The target is a HEAT repeat domain-containing protein from Bacillaceae: MSQNKEAMTKLAKRVVEGYEEVHNKNYARAQQLLEPLVPMLHSETKPNIKLLAYSAIAQIGAKDVDHFLQTYEMIKLQKPSTSQEKALIKRVDELFETLMETMNEDKK

The starting binder is an antibody Fv: VH: QVQLVQSGAEVKKPGASVKVSCKAFGYTFRSSIIHWVRQAPGQGLEWVGWIFIRVDYTRYAQKFQGRVTMTRDTSISTAYMELSRLRSDDTAVYYCARQPSVTKFDLDSWGQGTMVTVSS VL: DIQMTQSPSSVSASVGDRVTIACQASQYINNRLNWYQQRPGKAPQLLIYAASNLESGVPSRFSGSGSGTDFTLTINSLQPEDFATYYCQQYSKGRYTFGGGTKLEIK

Folding the sequences together gives this model.
């Protein structure tokens, strides 16, 4: 039981650190922290829109288009219930639209 | 090899709706964008819009906003375009075309076209 | 919406001629321009992407140039199979617009 509490505390601290790294625009580090947590902390029965949105922001900020699109697909399946969740999805929608407008600017 | 196969010709009266299908073969459908482009008899190409297959996300030409709906069914690798409140100047061949991915912007594979005729 | 102006609307030429087709965007589009060939009764086919890159299998007599607002398709030695209609198409800002087309006819 104490080992499970310690593991849960470490996961919670990692989530907080990952969100802070997004706010600090350290996207590669944020991606490393958050992306592996998605399958652990998000499911169809217990959706975690905040984790999905922050992971998507980190991924596109780190220029990882393929993982961003996978996470965005998961986000579009969600039904947001709070104003924060709606705002986060709107921000990710805007990042997707920017991606569509600027993708030819990268070397092919 | 990549192939897009469209539904057959349609004859409609003004005010009706038409739904054209585009079935994809030979590539990963869900990673692509499907465009719809029409061509009135003797006229040039006109972009109608696109749908990003992976997500239910669409963009339409301003002219068609409110009259067109693009959908897909990934289980059968099929995209659809529905155009409502048809008028005679909607008479055209309607093509579906593939944009291979969000990082390639060319339309590199086209369906055979579907003739839609709108007449009284 | 970005308008694409294509000129000439038609041109008559002989086999072996050099033909140049122009396309102008109403706004800056960088190199976000494709060229298509359409033979009568057929769907369009991609010739050139991103202003100047030949699609696989396209003969080297086709070339594209330009950036910003002014673009050119050149066919250096016309062949009988090149008599078709040619379209430019921009894709800036996730929206697509075709030029009006240039019909290339045999003289």
């Amino acid at each position: 039981m104490s080992q499970n509490k310690e593991a849960m505390t470490k996961l919670a601290k990692r989530v907080v650190e990952g969100y802070e790294e997004v706010h600090n625009k350290n996207y590669a580090r944020a991606q490393q922290l958050l992306e592996p947590l998605v399958p652990m902390l998000h499911s169809e029965t217990k959706p975690n829109i905040k984790l999905l949105a922050y992971s998507a922001i980190a991924q596109i900020g780190a220029k990882d288009v393929d993982h961003f699109l996978q996470t965005y697909e998961m986000i579009k399946l969600q039904k947001p219930s709070t104003s924060q969740e709606k705002a986060l999805i709107k921000r990710v929608d805007e990042l997707f639209e920017t991606l569509m407008e600027t993708m030819n600017e990268d070397k092919k | 090899q990549v192939q897009l196969v469209q539904s057959g010709a349609e004859v409609k009266k003004p005010g009706a709706s038409v739904k054209v299908s585009c079935k994809a073969f030979g590539y990963t459908f869900r990673s692509s964008i499907i465009h719809w482009v029409r061509q009135a008899p003797g006229q040039g190409l006109e972009w109608v819009g696109w749908i990003f297959i992976r997500v239910d996300y669409t963009r339409y030409a301003q002219k068609f906003q409110g009259r067109v709906t693009m959908t897909r069914d990934t289980s059968i690798s099929t995209a659809y375009m529905e155009l409502s409140r048809l008028r005679s100047d909607d008479t055209a061949v309607y093509y579906c075309a593939r944009q291979p991915s969000v990082t390639k912007f060319d339309l590199d594979s086209w369906g055979q076209g579907t003739m839609v005729t709108v007449s009284s | 919406d970005i308008q694409m102006t294509q000129s000439p609307s038609s041109v008559s030429a002989s086999v072996g001629d050099r033909v140049t087709i122009a396309c102008q965007a109403s706004q800056y589009i960088n190199n976000r321009l494709n060229w298509y060939q359409q033979r009568p009764g057929k769907a369009p086919q991609l010739l050139i992407y991103a202003a100047s890159n030949l699609e696989s299998g396209v003969p080297s007599r086709f070339s594209g140039s330009g950036s910003g607002t002014d673009f050119t398709l050149t066919i250096n030695s016309l062949q009988p199979e090149d008599f078709a209609t040619y379209y430019c198409q921009q894709y800036s800002k996730g929206r697509y617009t075709f030029g009006g087309g240039t019909k290339l006819e045999i003289k």

The site is a helical surface and an adjoining loop, where hydrophobic L69, F96 and M100 lie among acidic E73, E97, E101 and E105. The antibody's heavy chain (HC) covers most of the helical part, while its light chain (LC) meets the loop around N104. Antibody residues are marked HC or LC and numbered sequentially along each chain; unmarked residues are the target's. All structures and binding changes here are computed predictions, with nothing measured at the bench.

Each variant is built on and compared with the working design, the best so far.

Q: What happens with Y to W at HC position 57 and R to N at LC position 32?

A: Predicted binding is reduced, so the starting design stays. HC Y57 in CDR-H2 lies against F96 and hydrogen-bonds to E97, while LC R32 in CDR-L1 forms a salt bridge with E105. The mutations remove a hydroxyl and a charge, and either loss could matter. The variant has no reliable modelled pose.

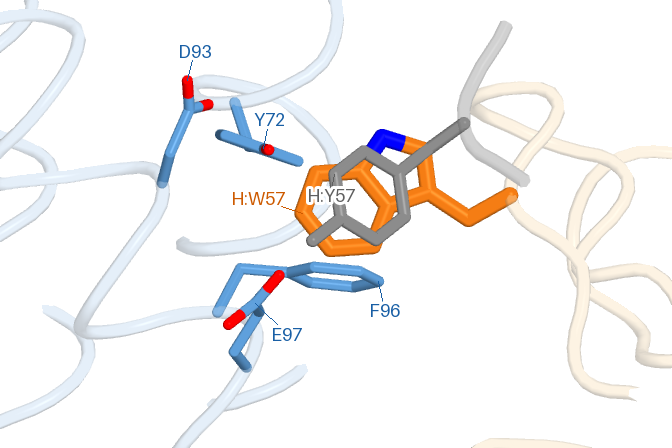
Y to W at HC position 57, old side chain gray and new orange, with target Y72, D93, F96 and E97 in blue. Here and below, any dashes link polar atoms that lie close in one sampled model; the text counts only contacts that most of the models share.

Q: What about R to N at HC position 30 with Y to S at LC position 91?

A: This variant ranks lower and is dropped. HC R30 in CDR-H1 pairs with E73, and LC Y91 in CDR-L3 rests against N104. Asparagine cannot keep the salt bridge and serine offers less surface, but their placement is uncertain.

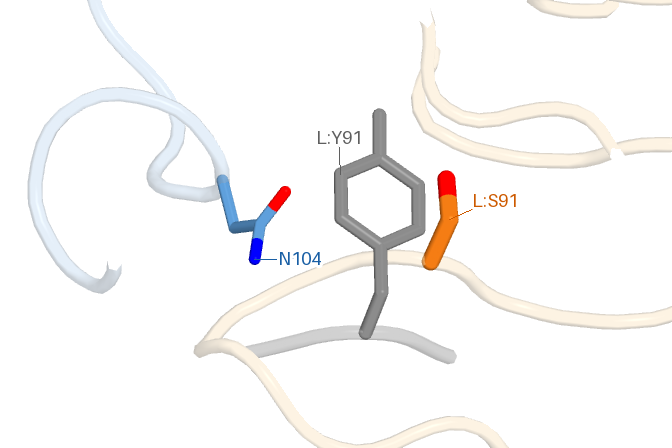
Y to S at LC position 91, beside target N104.

Q: How does R to Y at LC position 32 fare alone?

A: It underperforms in silico and is set aside. No dependable structure emerges, but tyrosine cannot replace arginine's salt bridge to E105, suggesting that positive charge suits this acidic loop.

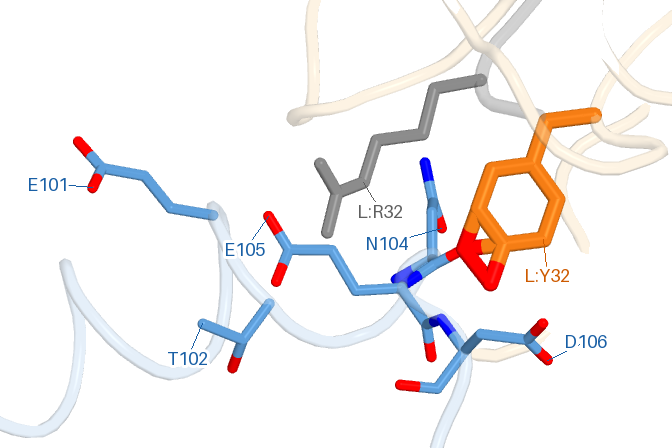
R to Y at LC position 32, near target N104, E105 and D106.

Q: And R to K at LC position 32 with Y to N at LC position 91?

A: Predicted binding is improved, and this becomes the working design. LC K32 trades the E105 salt bridge for one with D106 and hydrogen-bonds to the backbone of N104. Where tyrosine simply leaned on N104, LC N91 makes hydrogen bonds. A better polar fit may explain the gain, though neither mutation can be credited alone.

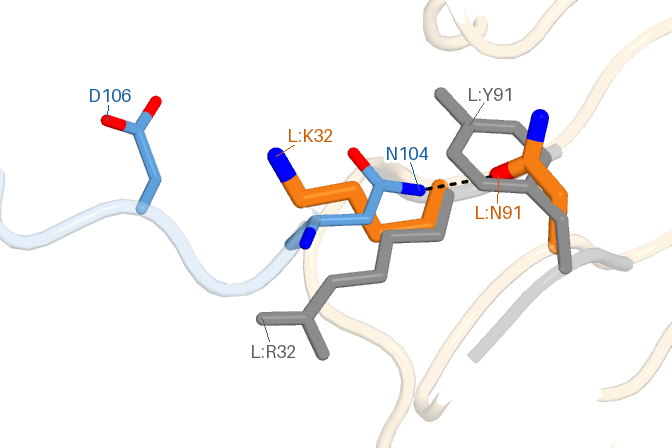
R to K at LC position 32 and Y to N at LC position 91 near target N104 and D106, the old binder overlaid on the new pose.

Q: What follows from F to T at HC position 105 with N to D at LC position 91?

A: Predicted binding is essentially unchanged, and neither is kept. In CDR-H3, HC T105 preserves phenylalanine's contacts with M103 and N104 and adds a hydrogen bond to N104. LC D91 still bonds to N104 but loses the backbone hydrogen bond, while HC I33 and HC W50 gain contact with M103. These changes may offset each other.

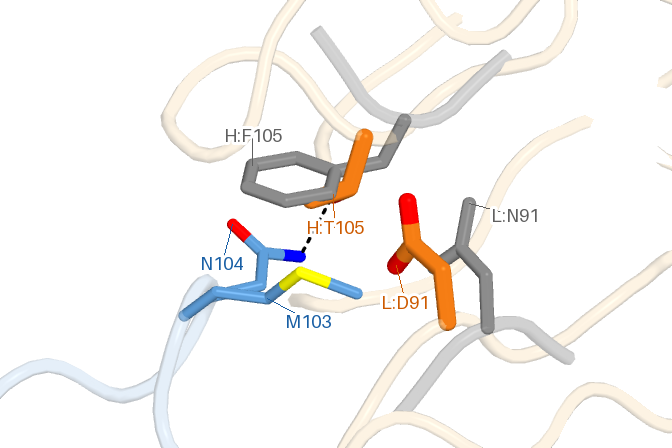
F to T at HC position 105 and N to D at LC position 91, with target M103 and N104.

Q: What does F to W at HC position 52 do?

A: It is predicted to weaken binding sharply and is discarded. HC F52 in CDR-H2 sits against hydrophobic L69 and F96. Tryptophan may be too bulky for this space, although there is no trustworthy pose to confirm that.

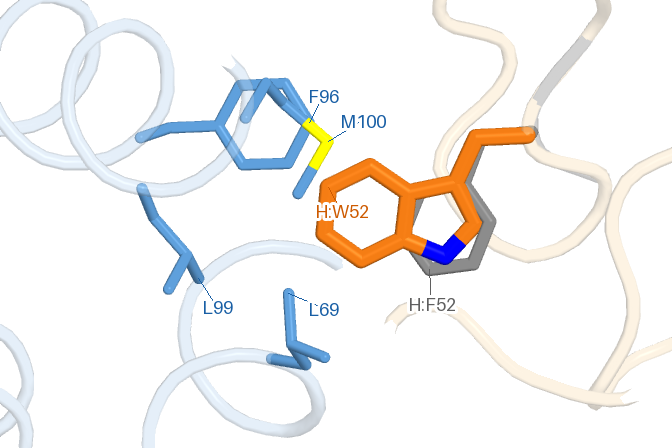
F to W at HC position 52, overlaid on the earlier pose, with target L69, F96, L99 and M100.

Q: What if R to Y at HC position 30 accompanies Y to L at HC position 57?

A: The variant ranks far lower, and the working design stands. HC R30 now only grazes E73, whereas HC Y57 covers F96 and M100 and hydrogen-bonds to E97. Losing that tyrosine seems the likelier cause, but the mutations come together and the new interface is unresolved.

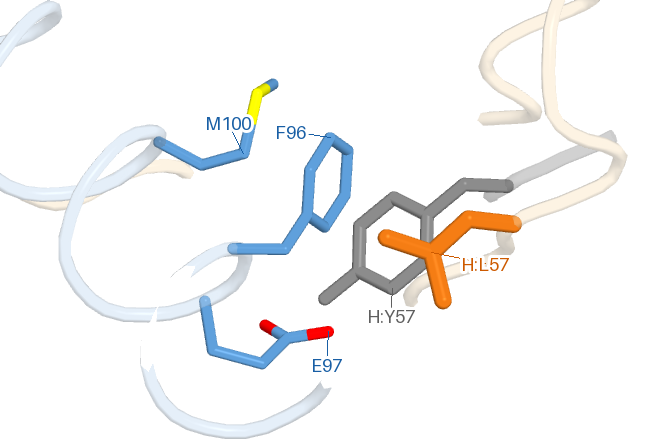
Y to L at HC position 57, with target F96, E97 and M100.

Q: How about R to K at HC position 30 with G to A at LC position 94?

A: The pair outperforms the working design in silico and is carried forward. HC K30 turns a marginal contact with E73 into a salt bridge. In CDR-L3, LC A94 sets a methyl group against E101, which glycine hardly reached. Either could help, as could shifts elsewhere: HC F52 meets M100, HC R59 meets E101 and LC K93 pairs with E105, although LC K32 loses its bridge to D106.

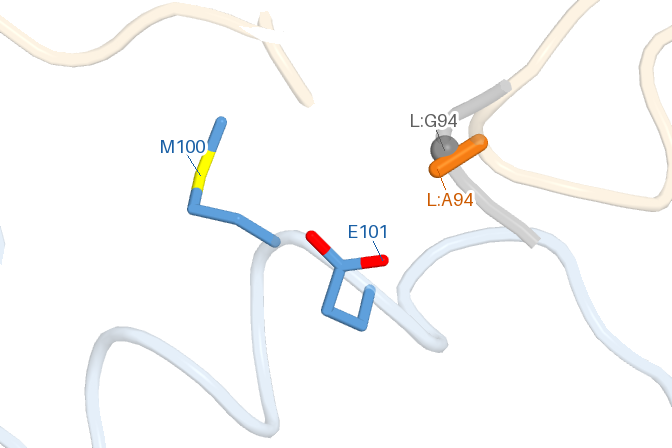
G to A at LC position 94, beside target M100 and E101.

Q: What comes of F to H at HC position 52 with Y to L at HC position 57?

A: Predicted binding is greatly reduced, and both are rejected. The original rings both contact F96 and M100, and HC Y57 now hydrogen-bonds to E101. Histidine's polarity and leucine's inability to make that bond are plausible costs, but the complex cannot be modelled with confidence.

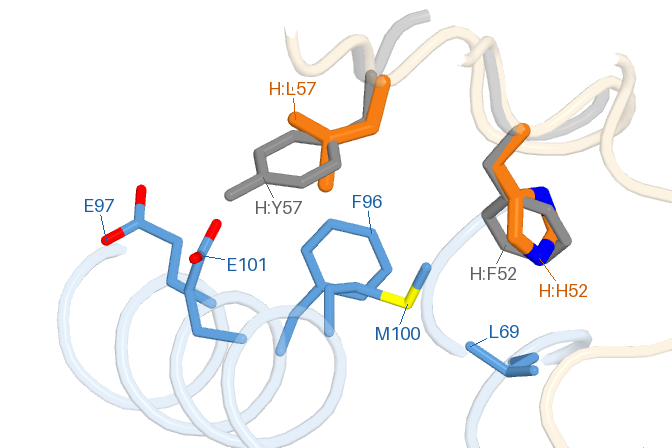
F to H at HC position 52 and Y to L at HC position 57, overlaid on the earlier pose, near target L69, F96, M100 and E101.

Q: And I to H at HC position 33 with F to Y at HC position 105?

A: This pair underperforms heavily in silico and is dropped. HC I33 in CDR-H1 skims M100 and M103, while HC F105 lies against M103 and N104. Larger, more polar groups may fit poorly near these methionines, though without a reliable pose the cause remains open.

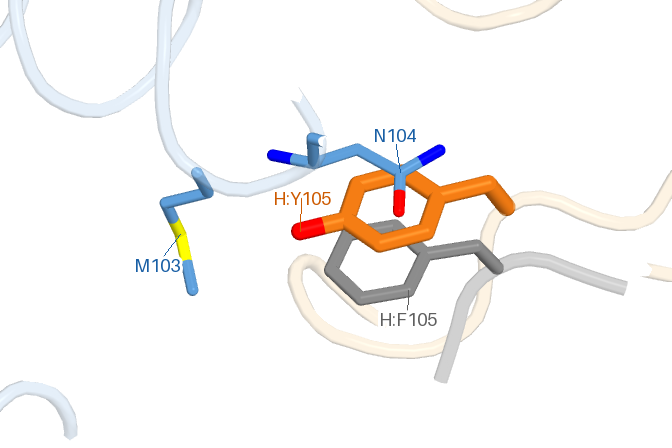
F to Y at HC position 105, beside target M103 and N104.

Q: What happens with K to L at HC position 30 and R to K at HC position 54?

A: The variant ranks far lower and is not kept. HC K30 and HC R54, in CDR-H2, both form salt bridges with E73, and both bridges disappear. HC K54 retains its charge and still touches E73 but leaves L69, and neighbouring contacts with M100 and E101 are lost too. The reach and shape of the charged group appear to matter.

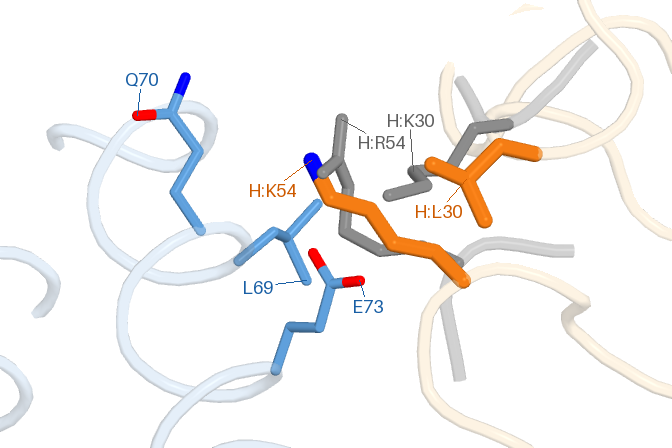
K to L at HC position 30 and R to K at HC position 54, with target L69, Q70 and E73.

Q: How does F to N at HC position 105 compare?

A: It ranks about level, so phenylalanine stays. HC N105 gives up M103 but hydrogen-bonds to N104, while HC W50 picks up M103. LC K32 shifts from N104 to D106, and HC R59 loses packing against E101. An aromatic ring seems dispensable here.

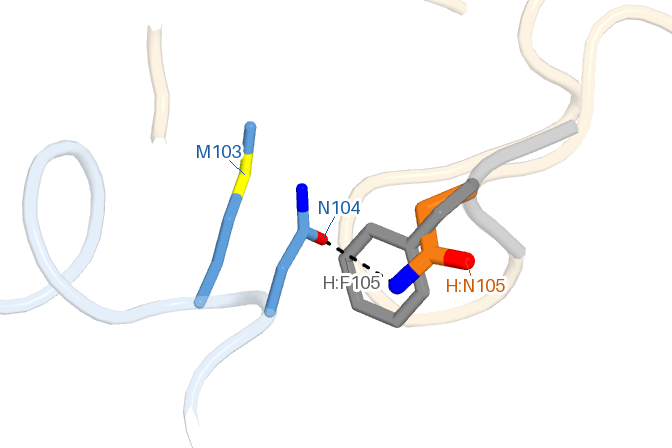
F to N at HC position 105, with target M103 and N104.

Q: What about S to K at LC position 92?

A: Predicted binding is about unchanged, and serine remains. This CDR-L3 serine only brushes N104 and E105. Lysine lies against E105 without forming a salt bridge, and HC R59 loses its E101 packing, so the added charge seems to contribute little.

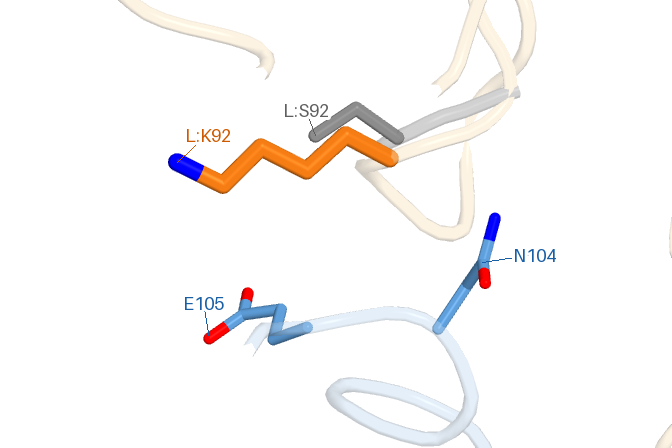
S to K at LC position 92, near target N104 and E105.

Q: What does Y to K at HC position 57 bring?

A: It is predicted to weaken binding, so tyrosine stays. Lysine still touches F96 but loses M100 and the hydrogen bond to E101. It also comes close to the target's K76, where like charges probably repel. A new salt bridge from HC R59 to E97 apparently fails to compensate.

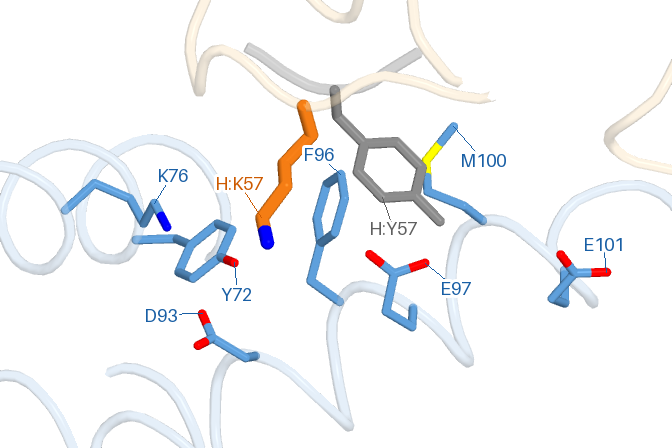
Y to K at HC position 57, with target K76, F96, E97, M100 and E101.

Q: And F to L at HC position 52?

A: This variant ranks higher and becomes the working design. Leucine keeps F96 and M100 while releasing L69. Around it, HC W50 gains M103, HC R54 gains Q70 and HC Y57 hydrogen-bonds to E97, though HC V55, HC R59 and HC V102 give up some packing. A smaller hydrophobic side chain may let CDR-H2 settle more comfortably.

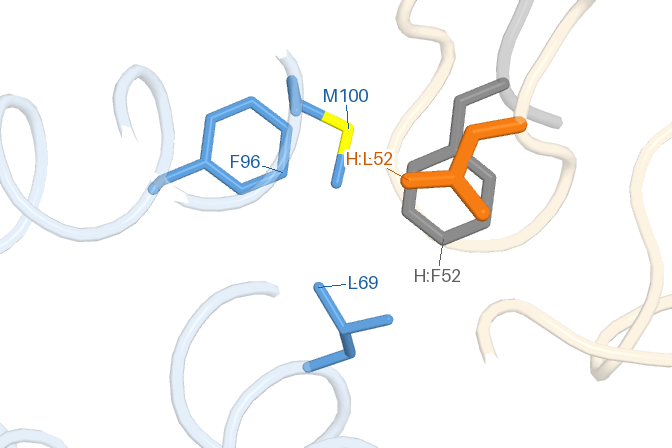
F to L at HC position 52, with target L69, F96 and M100.

Q: What results from Y to W at HC position 57 with R to N at HC position 59?

A: Predicted binding is much reduced, and neither is adopted. HC Y57 contacts F96, E97 and M100, and its CDR-H2 neighbour HC R59 forms a salt bridge with E101. Added bulk, the missing hydroxyl or the missing charge could be responsible; the modelled pose is too uncertain to say.

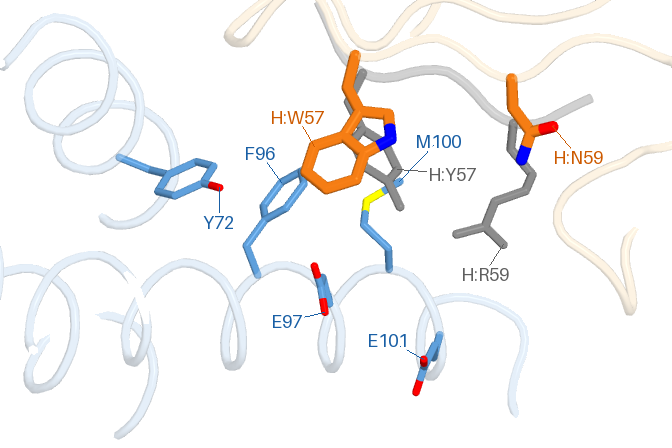
Y to W at HC position 57 and R to N at HC position 59, near target F96, E97, M100 and E101.

Q: How does R to D at HC position 59 fare?

A: It ranks lower, and arginine is retained. Aspartate loses the E101 salt bridge and finds no lasting partner, while packing of HC W50 against M100 and HC Y57 against E97 also lapses. A short acid probably suits this acidic surface poorly.

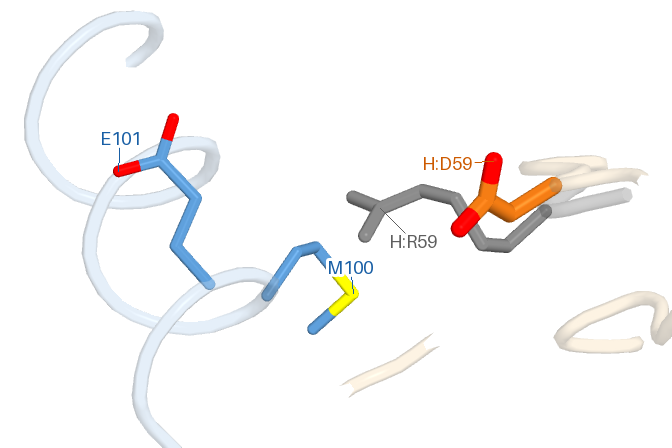
R to D at HC position 59, beside target M100 and E101.

The best design overall carries HC K30, HC L52, LC K32, LC N91 and LC A94. It ranks far higher than the start, with a confidently predicted interface.

Its sequence is: VH: QVQLVQSGAEVKKPGASVKVSCKAFGYTFKSSIIHWVRQAPGQGLEWVGWILIRVDYTRYAQKFQGRVTMTRDTSISTAYMELSRLRSDDTAVYYCARQPSVTKFDLDSWGQGTMVTVSS VL: DIQMTQSPSSVSASVGDRVTIACQASQYINNKLNWYQQRPGKAPQLLIYAASNLESGVPSRFSGSGSGTDFTLTINSLQPEDFATYYCQQNSKARYTFGGGTKLEIK

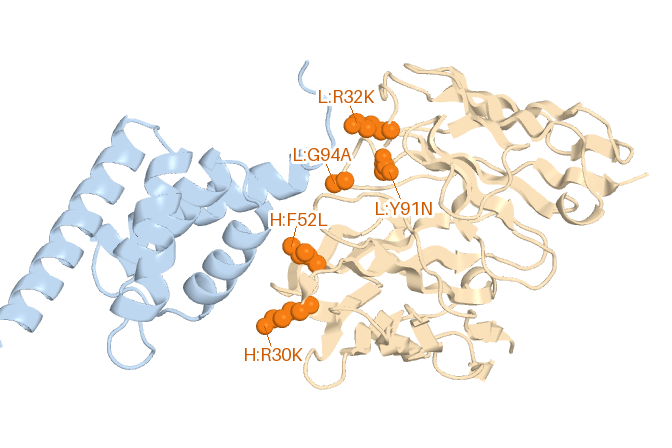
The final complex, target pale blue and binder pale orange, with side chains that differ from the start as orange spheres.

Against this target, the predictions favor a hydrophobic centre bordered by well-placed positive charges. HC W50, HC L52 and HC Y57 cover the patch of F96, M100 and M103, with tyrosine also hydrogen-bonding to E97, and HC V102 covers V65 and L69. Around them, HC K30 and HC R54 pair with E73, HC R59 with E101, and LC K93 with E105. At N104 they favor hydrogen-bonding partners, supplied together by LC K32 and LC N91, while HC position 105 accepts phenylalanine or a small polar residue.

They argue against tryptophan at HC position 52, lysine at HC position 57 near the target's K76, an acid at HC position 59, tyrosine at LC position 32, and giving up both salt bridges to E73.